A minibinder against a bacterial four-helix bundle

The target was a four-helix bundle protein from bacteria, with this sequence: MTPSDTPSTIQAFTDLNVWKEGHKLVITVYRVTKSFPRTEVYSMVDQMRRSAASVTANIAEGFGRHTYKEKLQFYYLAQGSLVELKNFVLIARDVGYLAEVEFDQLQEQANLTHKLLQRFLQKTRSFLNPES

The starting design was an 88-residue helical minibinder: DAEEEYRRLFDEYYEEQKKRAKNDPEIQELLSNPAFKRYMYSQYLEAVRERPLSEEEQFHIFENILLILLEQYDSGDPEAFAALLAAA

The two are predicted to dock like this:
């Protein structure tokens, strides 16, 4: 906890539910990929961990930007990273690297994060351009 | 005196955001709630009076608080959110 983030002051990206759920997803990816074959360390493991970490990194980066337009650019990048991760999760299951329970957990966490992110994007967009 | 200026700037930012989001009825409902505005101001004031800040920095704090509260309202339990506002 930093001086600028007192317990009662809400103004950090860690206060966003989309970040909190994305963070849980990152931790799960790190945990389940520990058991992947060693031949994948610099391949699928690296790619999955990077795509997962990019979800929360882009949320954090966008939150720190000063305009809604700049914020949205990063939130769209976060969505792209999340879709990339979802693709790797399907590959990992189909090549036999994930137990069924691990796959179900990853899917559930990724889907919830995606739902929260889509809603966050929608609400942020509402401030960017008043059509009428 | 300084607090009067903080409130004036907050009210100006708040009305501008209501206009910008005029086509989102969920945002309009929340921003029209006096308890929400009061709670948001208390969070804003606490953050902006810690040290001298430019208007740009004060608006950035305003935006951050607004987006967090909107996101929490949208993703949270309505009764828990209402209790949070009532505690302010």
């Amino acid at each position: 906890m930093t001086p600028s983030d007192t317990p009662s002051t809400i103004q950090a990206f860690t206060d966003l539910n989309v970040w909190k759920e994305g963070h849980k997803l990152v931790i799960t990816v790190y945990r389940v990929t520990k058991s992947f074959p060693r031949t994948e360390v610099y391949s699928m493991v690296d790619q999955m961990r990077r795509s997962a970490a990019s979800v929360t990194a882009n949320i954090a980066e966008g939150f720190g930007r000063h305009t809604y337009k700049e914020k949205l650019q990063f939130y769209y990048l976060a969505q792209g990273s999340l879709v990339e991760l979802k693709n790797f999760v399907l590959i990992a299951r189909d090549v036999g690297y994930l137990a069924e329970v691990e796959f179900d957990q990853l899917q559930e966490q990724a889907n919830l994060t995606h739902k929260l992110l889509q809603r966050f994007l929608q609400k942020t967009r509402s401030f960017l351009n008043p059509e009428s | 005196d300084a607090e009067e200026e903080y409130r004036r700037l907050f009210d100006e930012y708040y009305e501008e955001q209501k206009k910008r989001a005029k086509n989102d009825p969920e945002i309009q409902e929340l921003l029209s709630n006096p308890a929400f505005k009061r709670y948001m101001y208390s969070q804003y004031l606490e953050a902006v009076r810690e040290r001298p800040l430019s208007e740009e920095e004060q608006f950035h704090i305003f935006e951050n608080i607004l987006l967090i509260l909107l996101e929490q309202y949208d993703s949270g339990d309505p009764e828990a959110f209402a209790a949070l506002l009532a505690a302010a």

The binder's fourth helix made most of the contacts, lying across the target's I10, L16, F63, Y68, F120 and F127. Its first two helices and the loop between them met the target's R119, K123, S126 and F127, while its third helix reached S8 and I10. All structures and outcomes here were computed, so they are predictions of binding and not measurements. Each round made a few swaps in the template, meaning the best design so far. Swaps always name binder residues.

Round 1. L31→M/I61→V/E63→M changed a leucine with no steady contact, an isoleucine that grazed the target's Q11, and a glutamate resting on its Y68. The variant scored level with the template and was not kept. The pose shifted, and M63 lay against the target's Y68, K71, T124 and F127, but binder Q43 lost the target's I10. Gains on one side may have offset losses on the other.

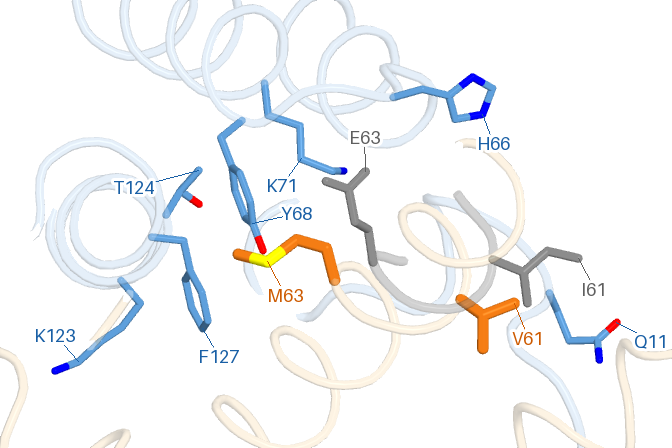
E63→M and I61→V near the target's Q11, Y68, K71 and F127, with old side chains gray, new ones orange and target residues blue. These views use one predicted model apiece and draw its polar contacts as dashes; the text counts only contacts that most of the models share.

Round 2. In K22→V/Q43→D/N64→Y, the lysine had hydrogen-bonded to the target's S132 backbone, the glutamine had bonded to and packed against its I10, and the asparagine had touched its F63. The modelled interface deteriorated. Y64 still met F63, but V22 made no steady contact and D43 only brushed the target's Q11. Binder I65 and I68 also left I10, so uncovering that hydrophobic side chain was a plausible cost.

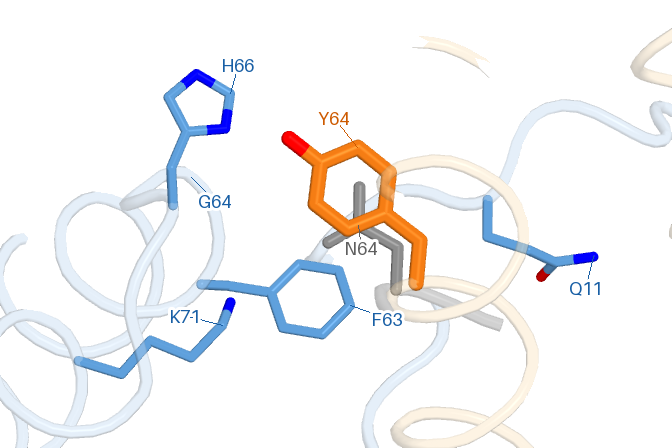
N64→Y beside the target's Q11, F63 and H66.

Round 3. Q43→A/L69→M/E71→K replaced two residues touching the target's I10, along with a glutamate that lay against its L16, N17 and F120 and bonded to the backbone of N17 and V18. This variant scored far below the template, and no reliable pose emerged. A carboxylate can accept hydrogen bonds from backbone NH groups and lysine cannot, which made E71→K a suspect, though it was never tested alone.

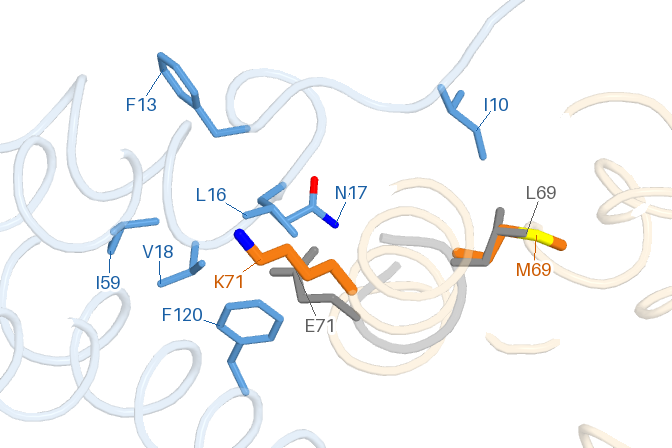
E71→K and L69→M laid onto the template's pose, near the target's I10, L16, N17 and V18.

Round 4. K19→W/N23→I altered two residues that only skimmed the target's tail, at P130 and E131 respectively. The modelled interface was essentially unchanged, and the template stayed. W19 settled against P130 and I23 brushed it. Extra hydrophobic surface at this probably flexible edge seemed to offer little.

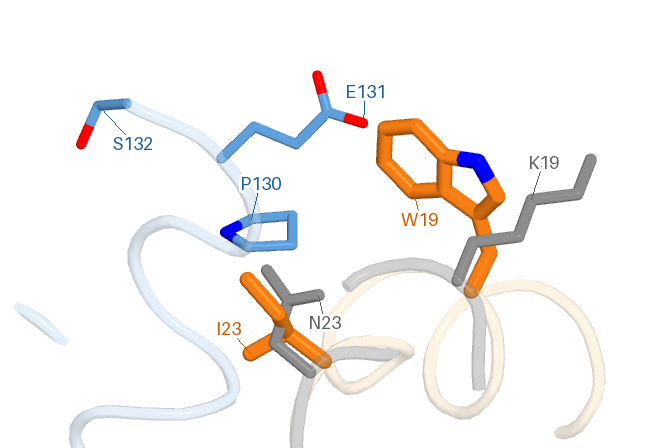
N23→I and K19→W by the target's P130, E131 and S132.

Round 5. Q43→M/E46→W/L70→K took away the glutamine on the target's I10, a glutamate bonded to its S8, and a leucine on its F127. The result scored below the template. The binder adopted a different pose, with M43 on the target's V83 and N87, W46 on its Q47, E84 and F88, and K70 without a steady partner. New hydrophobic groups may have favored another surface while the lysine weakened the original fit.

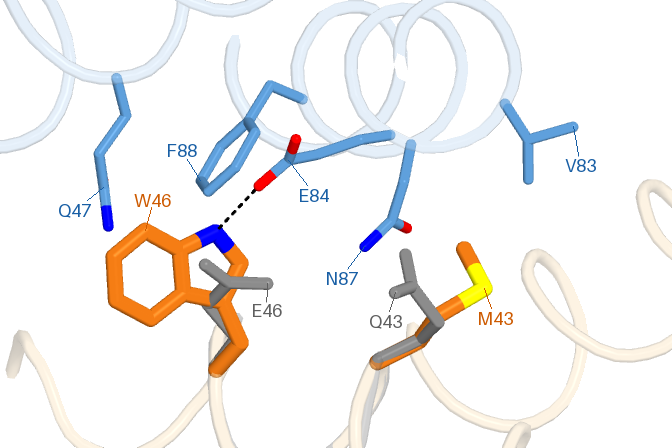
E46→W and Q43→M, with the old binder laid onto the new pose, near the target's Q47, V83, E84, N87 and F88.

Round 6. Before E26→R/I68→A/D74→E, the glutamate formed salt bridges with the target's R119 and K123, the isoleucine nestled among its I10, Q11, D15, L16 and F63, and the aspartate paired with R119. The modelled interface deteriorated. R26 had no steady contact, A68 reached only Q11 and F63, and E74 turned to K123. A positive charge facing a basic patch and an underfilled pocket could each have contributed.

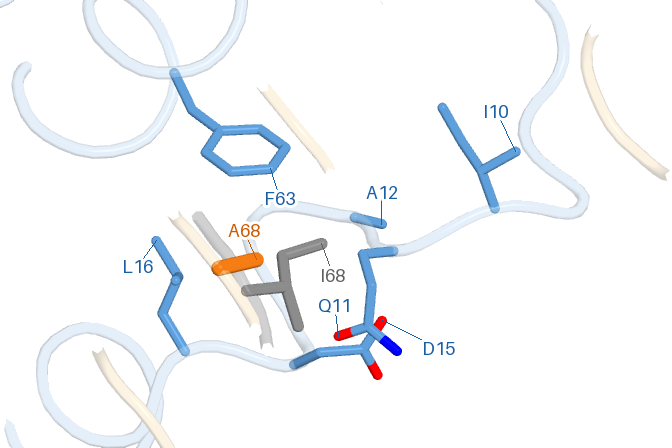
I68→A among the target's I10, Q11, D15, L16 and F63.

Round 7. L66→V/S75→Y exchanged a leucine on the target's F127 and a serine hydrogen-bonded to its N17. The design scored far below the template. Y75 lay against the target's N17 and L116, but the shorter V66 lost F127, and several contacts from the binder's first helix disappeared. Poorer packing around F127, or a bulky tyrosine displacing the helix, could have been responsible.

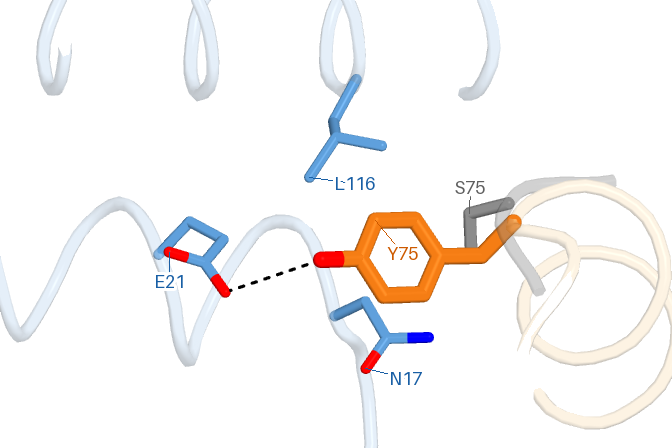
S75→Y near the target's N17, E21 and L116.

Round 8. Q17→E/Q43→M/L66→A involved a glutamine that bonded to the target's Y68 and touched F127, the glutamine on its I10, and the leucine on F127. The modelled interface deteriorated sharply. E17 hardly reached F127, A66 made no steady contact, and M43 moved to the target's T9. Binder A21 lost F127 as well, suggesting that the cluster around this aromatic ring had loosened.

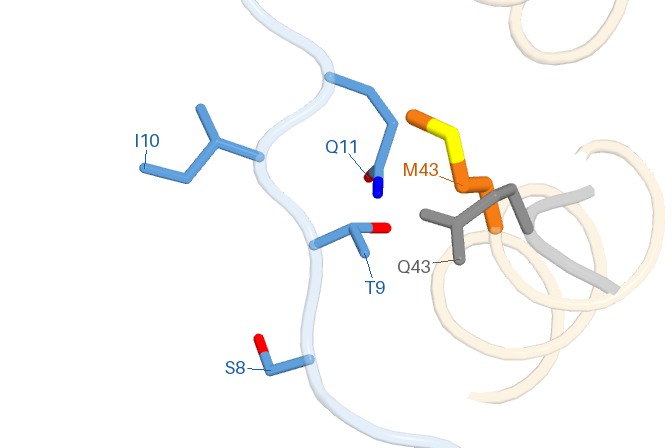
Q43→M beside the target's S8, T9, I10 and Q11.

Round 9. L66→I/I68→K again changed the leucine on the target's F127, this time with the isoleucine in the pocket by its L16 and F63. The variant fell far below the template. In a shifted pose, I66 kept F127, while K68 formed a salt bridge with the target's D15 and gave up the rest of the pocket. The new charge pair was probably a poor trade for hydrophobic packing.

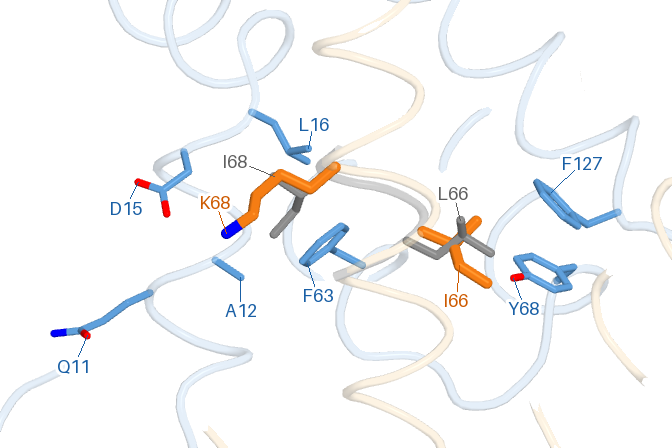
I68→K and L66→I with the target's D15, L16, F63 and F127.

Round 10. L66→E/L69→F/S75→D replaced the binder's contacts to the target's F127, I10 and N17, in that order. It scored far below the template, and the complex could not be modelled with confidence. Burying a carboxylate against phenylalanine would be costly, but without a dependable pose the three swaps could not be told apart.

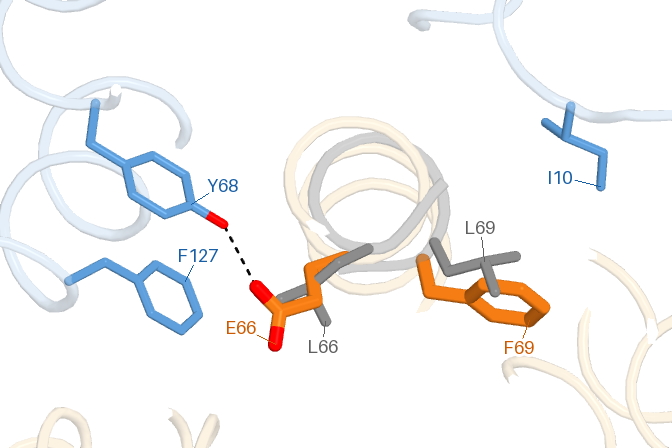
L66→E and L69→F near the target's I10, Y68 and F127.

Round 11. Q43→H/E50→D/H60→D changed the glutamine on the target's I10, a loop glutamate with no steady contact, and a histidine resting against the target's H66. The modelled interface improved, and this design became the template. D60 hydrogen-bonded to H66, which binder E56 had done before, while H43 and D50 had no steady partners. Binder E63 gained a bond to the target's Y68, and L70 reached its K123. A short acid suits a histidine partner, so D60 was a plausible contributor, though no variant isolated it.

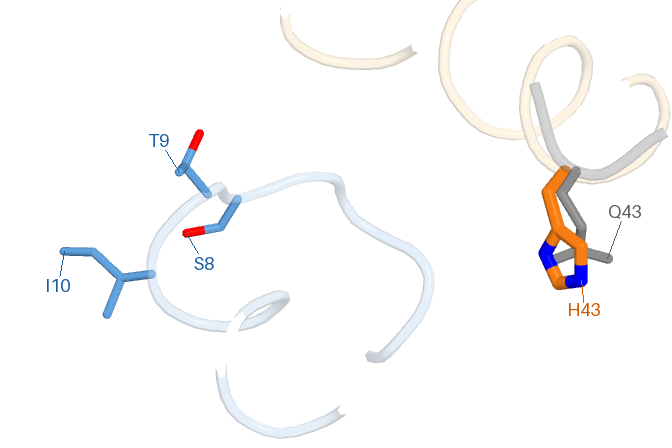
Q43→H beside the target's S8, T9 and I10.

Round 12. E12→K/A80→E altered residues in the binder's first and fifth helices, neither in steady contact with the target. The variant scored about the same as the template and was set aside. The new side chains found no partners either, as might be expected for charges away from the interface.

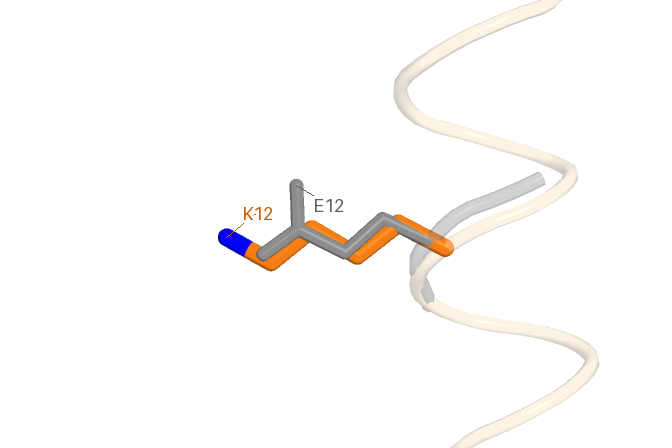
E12→K, with no target residue close enough to be drawn.

Round 13. R51→K/S75→T swapped a loop arginine without steady contacts and the serine bonded to the target's N17. The design scored above the template and replaced it. K51 stayed clear of the target, while T75 traded the N17 bond for packing against its L116 and R119. Binder I65 regained the target's I10, and L67 reached its F63. Threonine's extra methyl group may have filled a small gap, although K51 came with it.

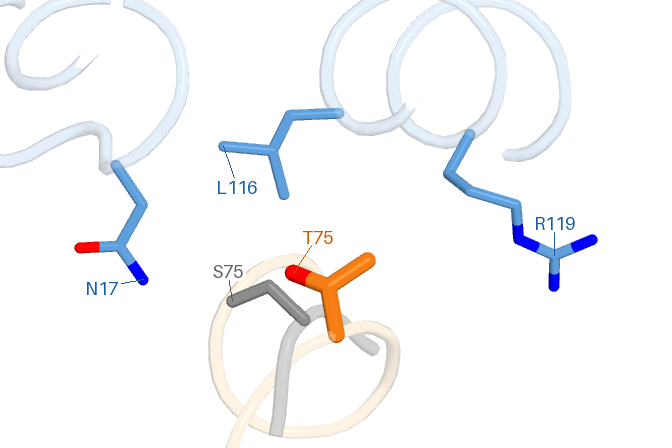
S75→T among the target's N17, L116 and R119.

Round 14. N23→G/D77→S/P78→N changed an asparagine that by then rested on the target's P130, plus two residues with no steady contact. The modelled interface deteriorated. S77 bonded to the target's N17 and N78 had no partner, but G23 lost P130, and binder D24 and E26 stopped packing against the target's K123. Glycine may have made the loop carrying D24 too flexible.

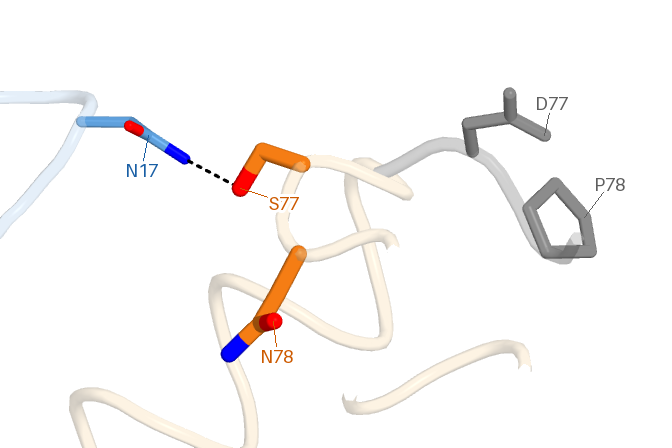
D77→S and P78→N near the target's N17, with the old binder laid onto the new pose.

Round 15. N23→G/P78→N repeated the swaps of the asparagine on the target's P130 and the non-contacting proline, leaving binder D77 alone. This too scored below the template, so D77→S was not needed for the decline. The contact with P130 and the same packing on the target's K123 were lost. Either a looser loop or the removal of a proline that helped start the fifth helix could explain it.

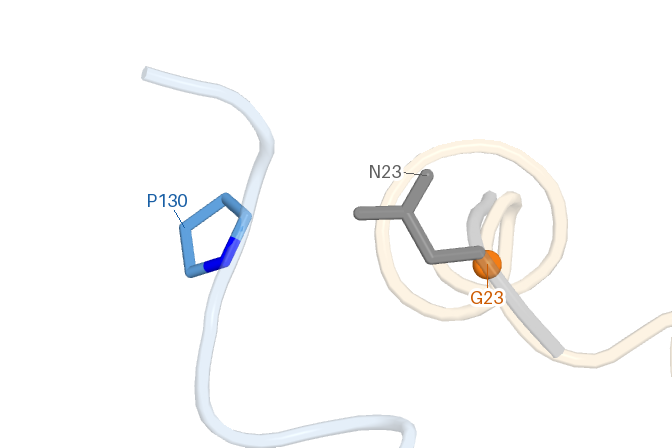
N23→G beside the target's P130.

Round 16. In I27→V/E63→R, the isoleucine had touched the target's K123 and F127, and the glutamate had bonded to its Y68 and formed a salt bridge with its K71. The modelled interface deteriorated. V27 kept both partners. R63 still lay on Y68 and bonded to the target's H66 backbone, but lost the salt bridge and the Y68 hydrogen bond. Since methionine had been tolerated here in round 1, a positive charge near K71 seemed a likelier problem than losing the acid alone.

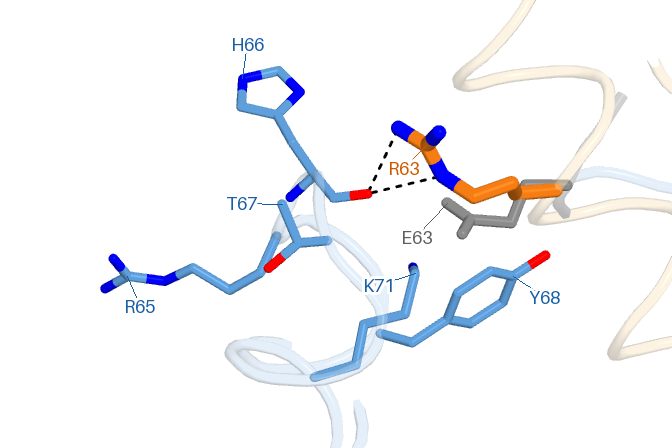
E63→R near the target's H66, Y68 and K71.

Round 17. E63→R/P78→N/L84→T combined the same swap of the glutamate facing the target's Y68 and K71 with two at positions lacking steady contacts. It scored below the template. R63 again bonded to the target's H66 backbone and left K71, while N78 and T84 found no partners. This fitted the charge argument, but P78→N had also appeared in two lower-scoring designs and may have shared the cost.

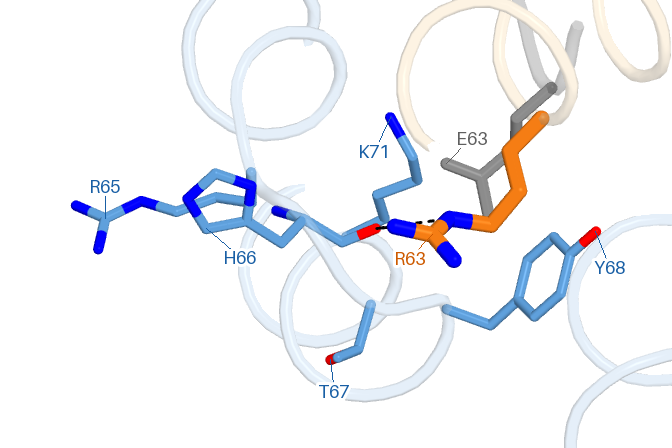
E63→R with the target's R65, H66, Y68 and K71.

The best design was the template from round 13, carrying Q43→H/E50→D/R51→K/H60→D/S75→T. It scored above the start, with a confidently predicted interface in which binder H43 now rested on the target's I10. Its sequence was: DAEEEYRRLFDEYYEEQKKRAKNDPEIQELLSNPAFKRYMYSHYLEAVRDKPLSEEEQFDIFENILLILLEQYDTGDPEAFAALLAAA

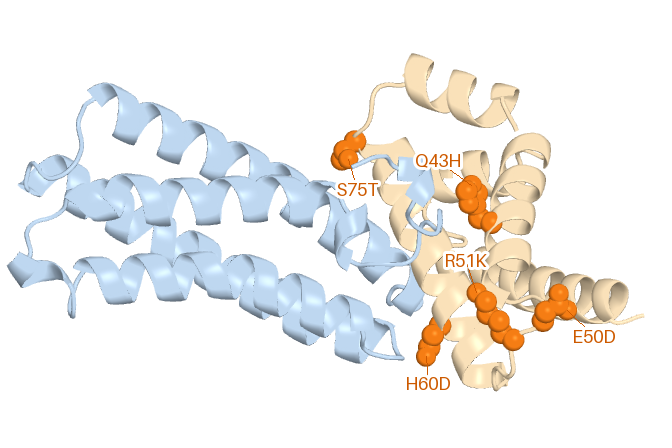
The whole final complex, with the target pale blue, the binder pale orange and side chains that differ from the start shown as orange spheres.

For this target, the predictions favored a hydrophobic face on the binder's fourth helix. L66, L67 and L70, helped by A21 and I27, surrounded the target's F127. I68 filled the pocket by the target's L16 and F63, and I65 and L69 covered its I10. Every variant that changed binder L66 or I68 scored lower, though always alongside other swaps.

Around that core, the predictions favored acids on the binder: D24, E26 and D74 for the target's R119 and K123, D60 for its H66, E63 for its Y68 and K71, and E71 for its N17 and V18 backbone. A small threonine at binder position 75 suited the target's L116 and R119. They disfavored designs that shrank or charged the core residues, put positive charges at binder positions 26, 63 or 71, or replaced N23 with glycine together with the loss of P78.